# A nanobody against an Ignavibacteriales FeoA family protein

## The covered surface

The binder, a 124-residue nanobody, covered a patch of an Ignavibacteriales FeoA family protein made of several strands, their connecting loops and parts of two helices. All structures and outcomes described here were computed, and none was measured in an experiment.

Target sequence: MNNITLDKARKGNLITIVNLPGGEINAQLIRIGISEGETLACLQRLPGGTIILQKNRQEIAVGYDLAKNIKIILR

Starting nanobody sequence: QVQLQESGGGLVQAGGSLRLSCAASGRTFSLFAMGWFRQAPGKEREFVATVLLSSGYTVYADFVKGRFTLSRDNAKNMVYLQMNSLKPEDTAVYYCGATGKDFVLVLAGFYDYWGQGTQVTVSS

This is the structural model for those sequences.
């Protein structure tokens, strides 16, 4: 059981969201396809820690400060 | 602290092209990303495209991929949205947004600075 956070994802990983950080930000994240139980591809980790995720054809840029608070499982 | 000024909106026929510009001034060194959102009457502000200013990495909404291209001019603190193959459903007020925060760059709620908006109208 690898209980890590999204900031640790790397290009080529498939990740499943385990926990969101809570609060009002969760509703906004869910609207764009970042919800608990969803599996997304990690396309890239940019300098500075920004994680580029892909859900279907939509790219989603998640910053380092937020990515550290999203728990994931590597698939 | 940061001011944004859009330009380039207007009326264009379907299939046509338009180039939007956004000039940033003020404390622009603190910005992490600049991008474009749009809002049609009665709808929420919708993500179009954004660029991470340090890396140049650009993220696009799925509905505009292949038609719109976001570019930047670092020397002038400008971003440009080249819009091709325009459709009537692209009709909206287009807003330039900027943020100094590295959060979720496809969500309007995380952008701290906004321009006044520029109208794009695509006729059939």
């Amino acid at each position: 059981m690898n209980n890590i956070t999204l900031d640790k994802a790397r290009k080529g990983n498939l990740i499943t969201i385990v926990n969101l950080p809570g609060g009002e930000i969760n509703a906004q994240l869910i609207r764009i396809g970042i919800s608990e139980g969803e599996t997304l591809a990690c396309l890239q980790r940019l300098p500075g820690g920004t994680i580029i995720l892909q859900k279907n054809r939509q790219e989603i840029a998640v910053g380092y400060d937020l990515a550290k608070n999203i728990k994931i499982i590597l698939r | 602290q940061v001011q944004l000024q859009e330009s380039g909106g207007g009326l264009v026929q379907a299939g046509g092209s338009l180039r939007l510009s956004c000039a940033a001034s003020g404390r622009t060194f603190s910005l992490f990303a600049m991008g474009w959102f749009r809002q049609a009457p009665g709808k929420e502000r919708e993500f179009v495209a954004t660029v991470l200013l340090s890396s140049g990495y650009t993220v696009y909404a799925d509905f505009v991929k292949g038609r719109f291209t976001l570019s930047r001019d670092n020397a002038k603190n400008m971003v440009y949205l080249q819009m091709n193959s325009l459709k009537p459903e692209d009709t909206a007020v287009y807003y330039c947004g900027a943020t100094g925060k590295d959060f979720v760059l496809v969500l309007a709620g995380f952008y701290d600075y906004w321009g006044q908006g520029t109208q794009v109208t695509v006729s059939s």

Residues are numbered sequentially along each chain, without an antibody numbering scheme. The nanobody's CDR2 lay across target strand residues L46, T50, I52 and E59, while its framework met target R31, R57 and Q58. CDR3 followed the target backbone from A61 to Y64 and reached the helix carrying I25, Q28 and I32. Each mutant was made from, and compared with, the current lead, initially the starting nanobody. All mutations were in the binder.

## The CDR2 and CDR3 contact sites

D102G, in CDR3, came out level with the current lead in the prediction. The aspartate had rested against target G63 and hydrogen-bonded to the backbone of target Y64. Glycine formed a main-chain hydrogen bond with G63 instead, suggesting that the acidic side chain was dispensable here.

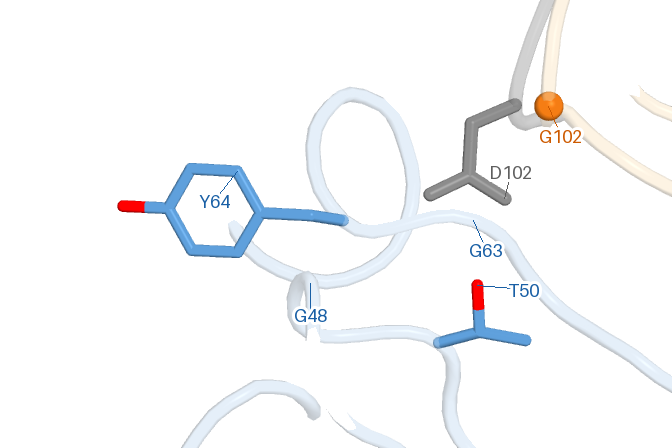
D102G is shown near target G63 and Y64, with the old side chain gray, the new one orange and target residues blue. Throughout, dashed lines are the polar contacts of just the one model drawn; some don't hold up in repeat predictions, and the text doesn't count them.

The CDR2 mutation L52I made no appreciable difference to the prediction. Isoleucine, a hydrophobic residue of the same size, sat against target T50 as leucine had. Binder D102 gained a main-chain hydrogen bond to target G63, but the current lead stayed in place.

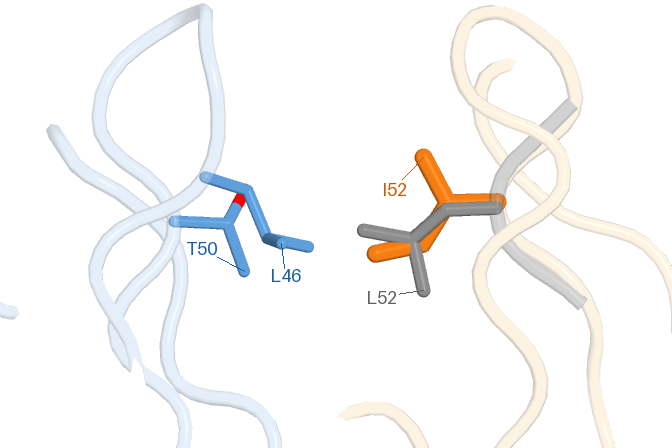
L52I is shown beside target L46 and T50.

F110L, in CDR3, also came out even. Leucine preserved the phenylalanine's contact with target I25, so this nonpolar spot on the helix did not appear to require an aromatic ring.

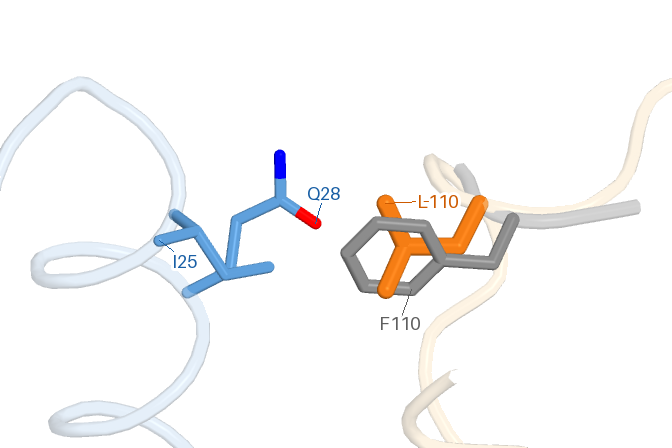
F110L is shown with target I25 and Q28.

The double mutant Y57F/L107P came out behind in the prediction. In CDR2, Y57 had lain against target L46 and I52 and hydrogen-bonded to E59, while L107 in CDR3 had touched target Q28 and I32. The mutant could not be placed reliably. Losing the tyrosine hydroxyl or constraining the loop with proline could each have been responsible.

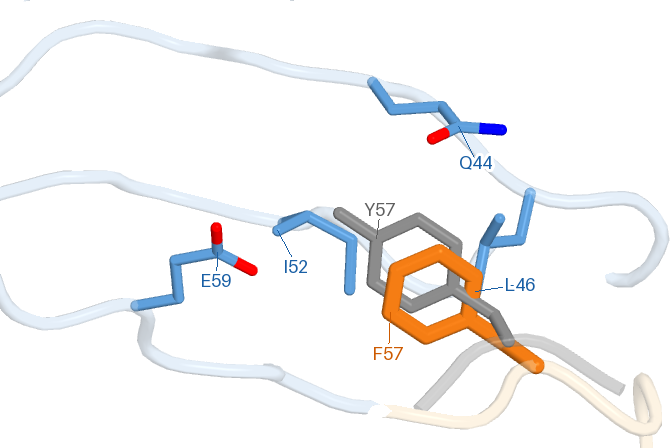
Y57F is shown among target Q44, L46, I52 and E59.

Y57N with D102E fell far behind, and its position on the target was uncertain. Asparagine lacks the broad ring that had covered target L46 and I52, and glutamate lengthens the side chain beside target G63 and Y64. Their effects could not be separated.

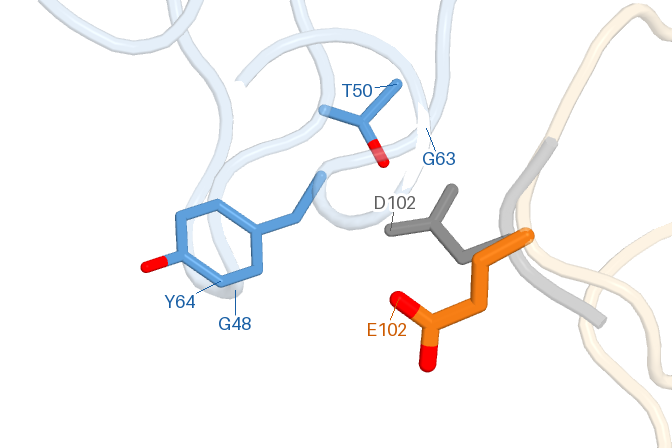
D102E is shown near target T50, G63 and Y64.

Combining L52M and D102Y gave a mutant that came out behind. A flexible methionine replaced the leucine at target T50, and a bulky ring replaced the aspartate near target G63. With no dependable model of the complex, neither change could be singled out.

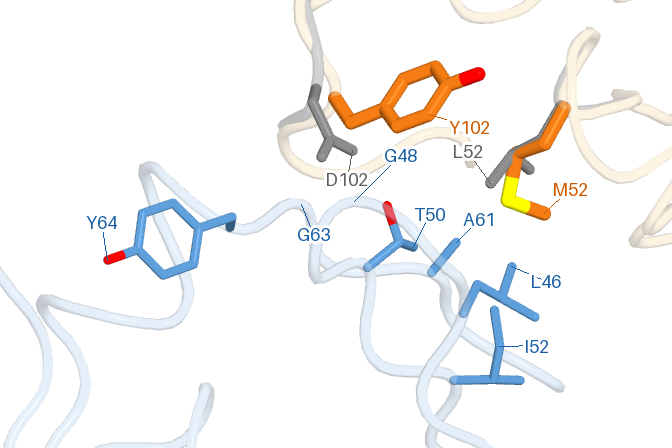
D102Y and L52M are shown with target L46, T50, G63 and Y64.

L107Y finished level with the current lead. Tyrosine kept the contact with target Q28 but reached R31 in place of I32, which binder V104 now touched. The main-chain hydrogen bond to target G63 passed from binder F103 to D102. The helix face apparently accommodated a larger residue through small adjustments in CDR3.

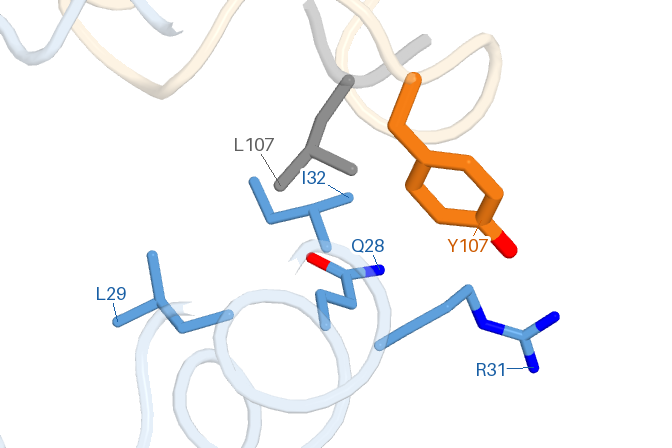
L107Y is shown against target Q28, R31 and I32.

On its own, Y57M came out far behind in the prediction and left the binding mode unresolved. Methionine is hydrophobic, but has neither a flat ring to cover target L46 and I52 nor a hydroxyl to offer E59. This mutant isolated the importance of Y57, though it did not show which feature mattered more.

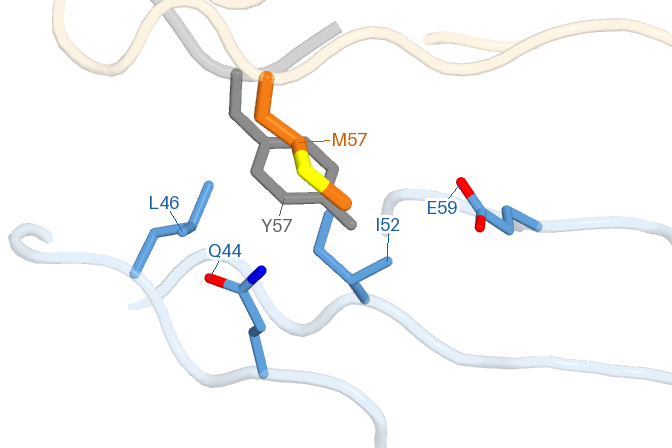
Y57M is shown among target L46, I52 and E59.

The Y57I/V104L mutant likewise landed far behind, without a trustworthy placement. Isoleucine removed the ring and hydroxyl at position 57. Leucine enlarged a CDR3 valine that had only grazed target L29, I32, I60, A61 and L66. Since replacing Y57 could alone be so costly, the result said little about position 104.

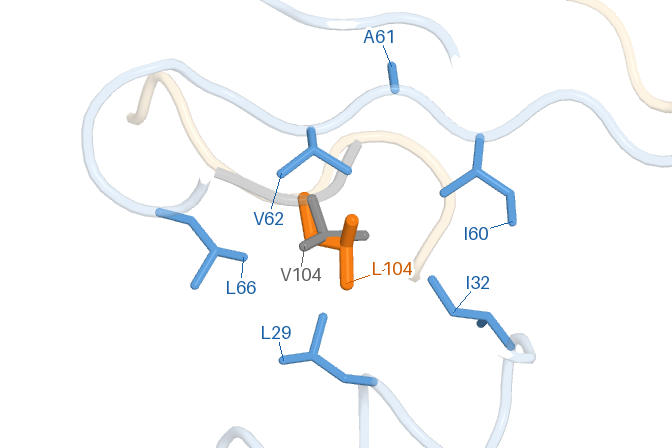
V104L is shown near target L29, I32, I60, A61 and L66.

G109T, in CDR3, left the prediction essentially unchanged. Glycine had made only glancing contact with target Q28, and threonine settled against it. There was evidently room for a side chain, but this small polar one brought no clear benefit.

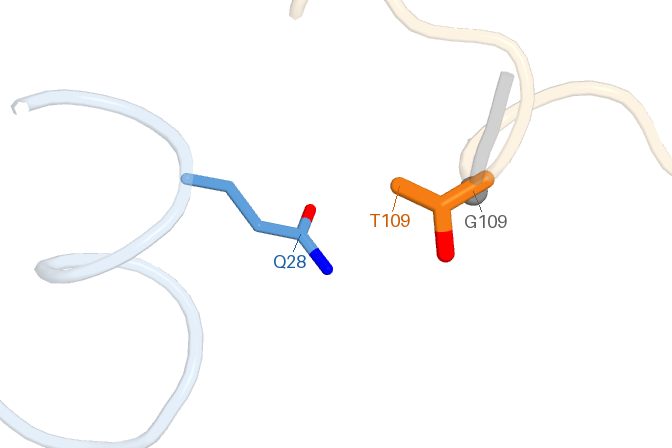
G109T is shown next to target Q28.

L52N together with Y57R came out far behind, and no reliable arrangement of the complex emerged. Both mutations put polar groups where binder side chains had covered target T50, L46 and I52. Arginine could in principle pair with target E59, but nothing indicated that this compensated.

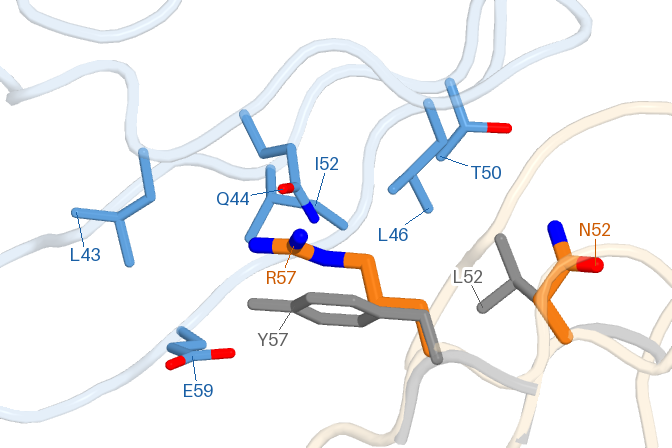
Y57R and L52N are shown with target L46, T50, I52 and E59, the mutant laid onto the earlier design's pose.

## CDR3 along the strand and helix

L105Y came out far ahead in the prediction and became the current lead. Like leucine, tyrosine lay against target A61 and shared a main-chain hydrogen bond with it, but it also extended over G63. Binder D102 gained contact with target D65, including a backbone hydrogen bond. Alanine and glycine leave a low surface that a flat ring can cover, which may have seated the loop more closely.

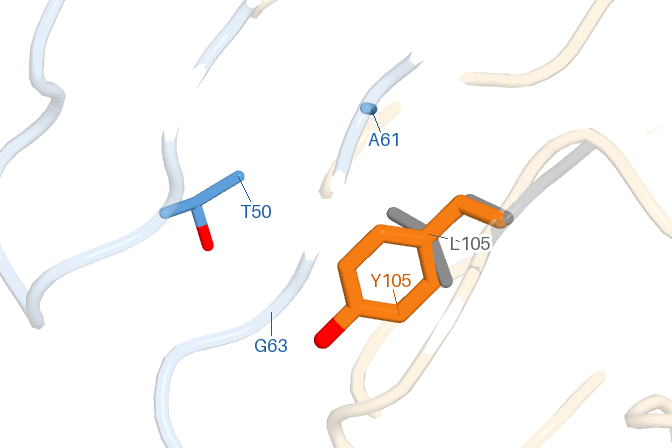
L105Y is shown over target T50, A61 and G63.

L107T dropped far behind the new lead. Leucine had leaned on target Q28 and I32, whereas threonine made no consistent contact. Binder D102 also lost interactions with target Y64 and D65, and binder F103 lost its contact with D65. Since tyrosine had been tolerated at 107, the short, polar threonine probably lacked the reach and nonpolar surface to brace CDR3 against the helix.

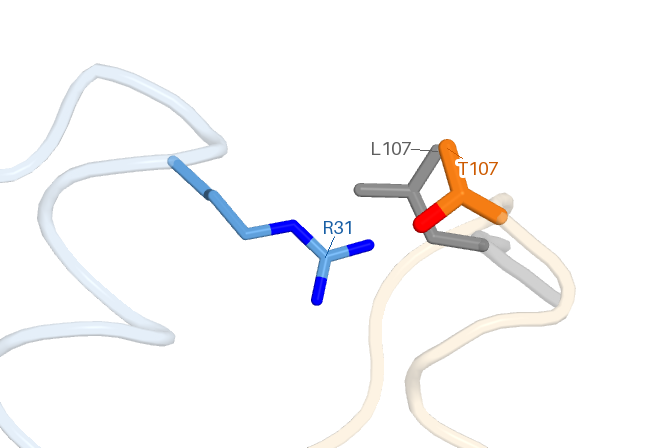
L107T is shown near target R31, with the old binder laid onto the new pose.

Y105Q paired with F110M came out about even, although the nanobody moved on the target. Residue 105 left target A61 and G63 to touch and hydrogen-bond with Q58 and I32, the latter through its backbone. Residue 110 went from target I25 and Q28 to I32, and binder F32 and L52 took over the vacated strand surface. The binder's E44 salt bridge to target R31, its L52 contact with T50 and its Y60 backbone hydrogen bond to Q58 were lost. This was a different fit of similar predicted quality, and it was not carried forward.

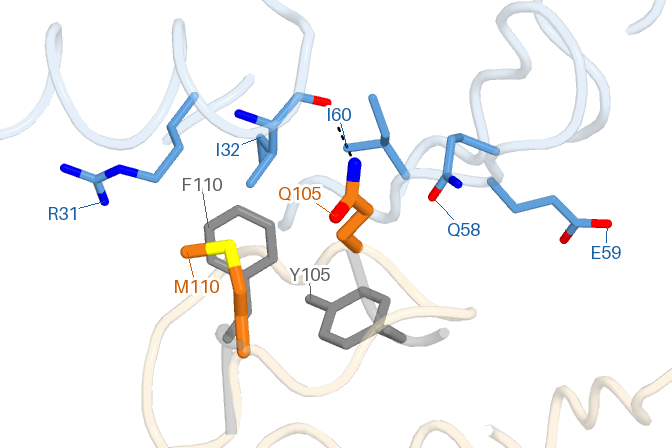
Y105Q and F110M are shown with target R31, I32, Q58 and I60, the old binder laid onto the new pose.

## CDR2 on the target strands

V59Q came out far behind in the prediction. Valine had sat against target E59, which the longer, polar glutamine scarcely reached. The nanobody shifted, again losing its E44, L52 and Y60 interactions with target R31, T50 and Q58. New contacts formed around target A61 and G63. A compact nonpolar residue may help hold the original alignment, but the contacts did not explain why this shift cost so much more than the previous one.

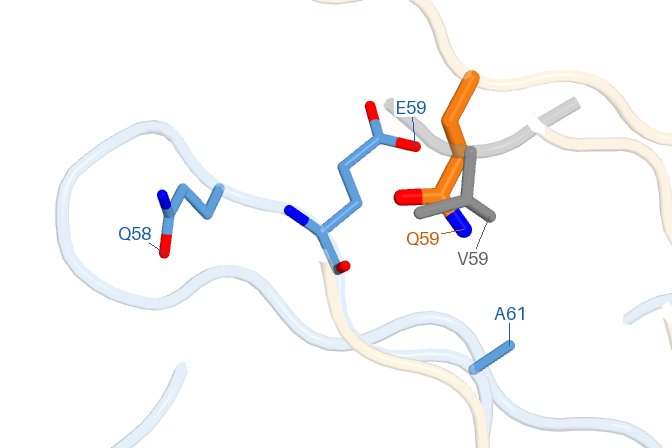
V59Q is shown near target Q58, E59 and A61.

Made again with Y105 present, L52I drew level with the current lead and was not kept. This time isoleucine touched target L46 instead of T50, and binder S54 gained a hydrogen bond to the backbone of target P47. Either branched hydrophobic residue seemed adequate.

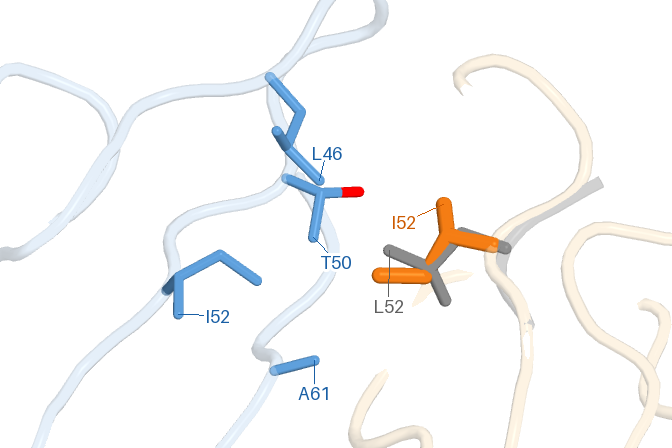
L52I is shown among target L46, T50, I52 and A61.

## CDR3 at the two helices and the flanking CDR2 loop

F103Y came out on a par with the current lead. Both rings lay against target I25, D65 and L66, and the main-chain hydrogen bond to G63 persisted. The added hydroxyl found no evident partner.

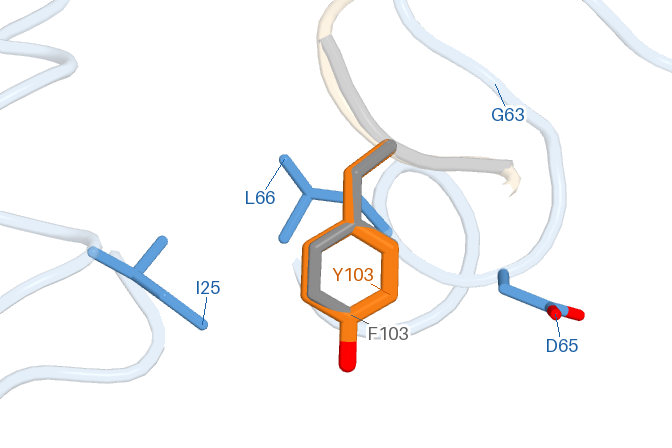
F103Y is shown with target I25, G63, D65 and L66.

When F103Y was combined with G109I, the mutant came out ahead in the prediction and became the current lead. Residue 103 kept its contacts, while isoleucine rested against target Q28, which glycine had only brushed. Because F103Y alone had been neutral, G109I was the likelier contributor, perhaps by covering the glutamine's nonpolar stem better than threonine had. It was never tested alone, however, so the two may have acted together.

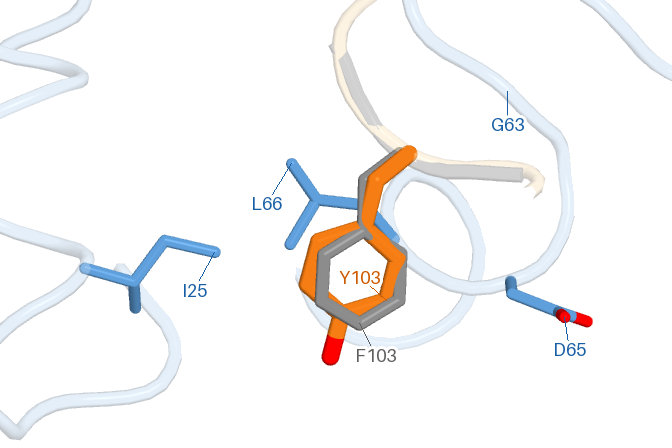
F103Y is shown beside target I25, G63, D65 and L66.

S55G with the reversion Y103F came out behind. The CDR2 serine had lightly touched target L46, and glycine made no lasting contact. Phenylalanine retained the interactions with target G63, D65 and L66 but lost I25. A more flexible CDR2, a displaced ring or both could account for the setback.

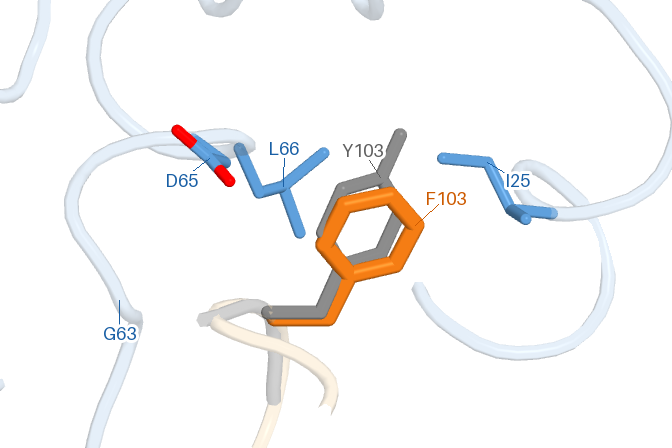
Y103F is shown with target I25, G63, D65 and L66.

## The resulting interface

The best design overall carried F103Y, L105Y and G109I. It came out far ahead of the starting nanobody in the prediction, with a confidently modelled interface.

Final nanobody sequence: QVQLQESGGGLVQAGGSLRLSCAASGRTFSLFAMGWFRQAPGKEREFVATVLLSSGYTVYADFVKGRFTLSRDNAKNMVYLQMNSLKPEDTAVYYCGATGKDYVYVLAIFYDYWGQGTQVTVSS

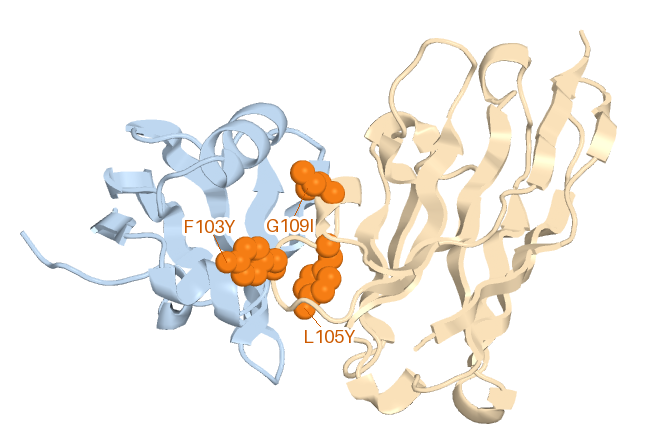
The final complex is shown with the target pale blue, the binder pale orange and side chains that differ from the start as orange spheres.

On the target strands, the predictions favored tyrosine at binder position 57, covering target L46 and I52 and hydrogen-bonding to E59. They also favored valine over glutamine at 59 and accepted leucine or isoleucine at 52. The clearest gain came from tyrosine at 105, spread over target A61 and G63. Around these residues, CDR3 hydrogen-bonded to the target backbone, and the binder's framework E44 and D62 formed salt bridges with target R31 and R57, although the framework was never varied.

At the helices, the predictions favored a sizeable, largely nonpolar side chain at binder position 107 and the pairing of Y103 with I109, which met target I25, L66 and Q28. In the starting design, position 110 accepted leucine and position 102 accepted glycine. The predictions argued against shortening residue 107 to threonine, putting glutamine at 59 and, most consistently, replacing Y57, since every mutant lacking that tyrosine came out behind.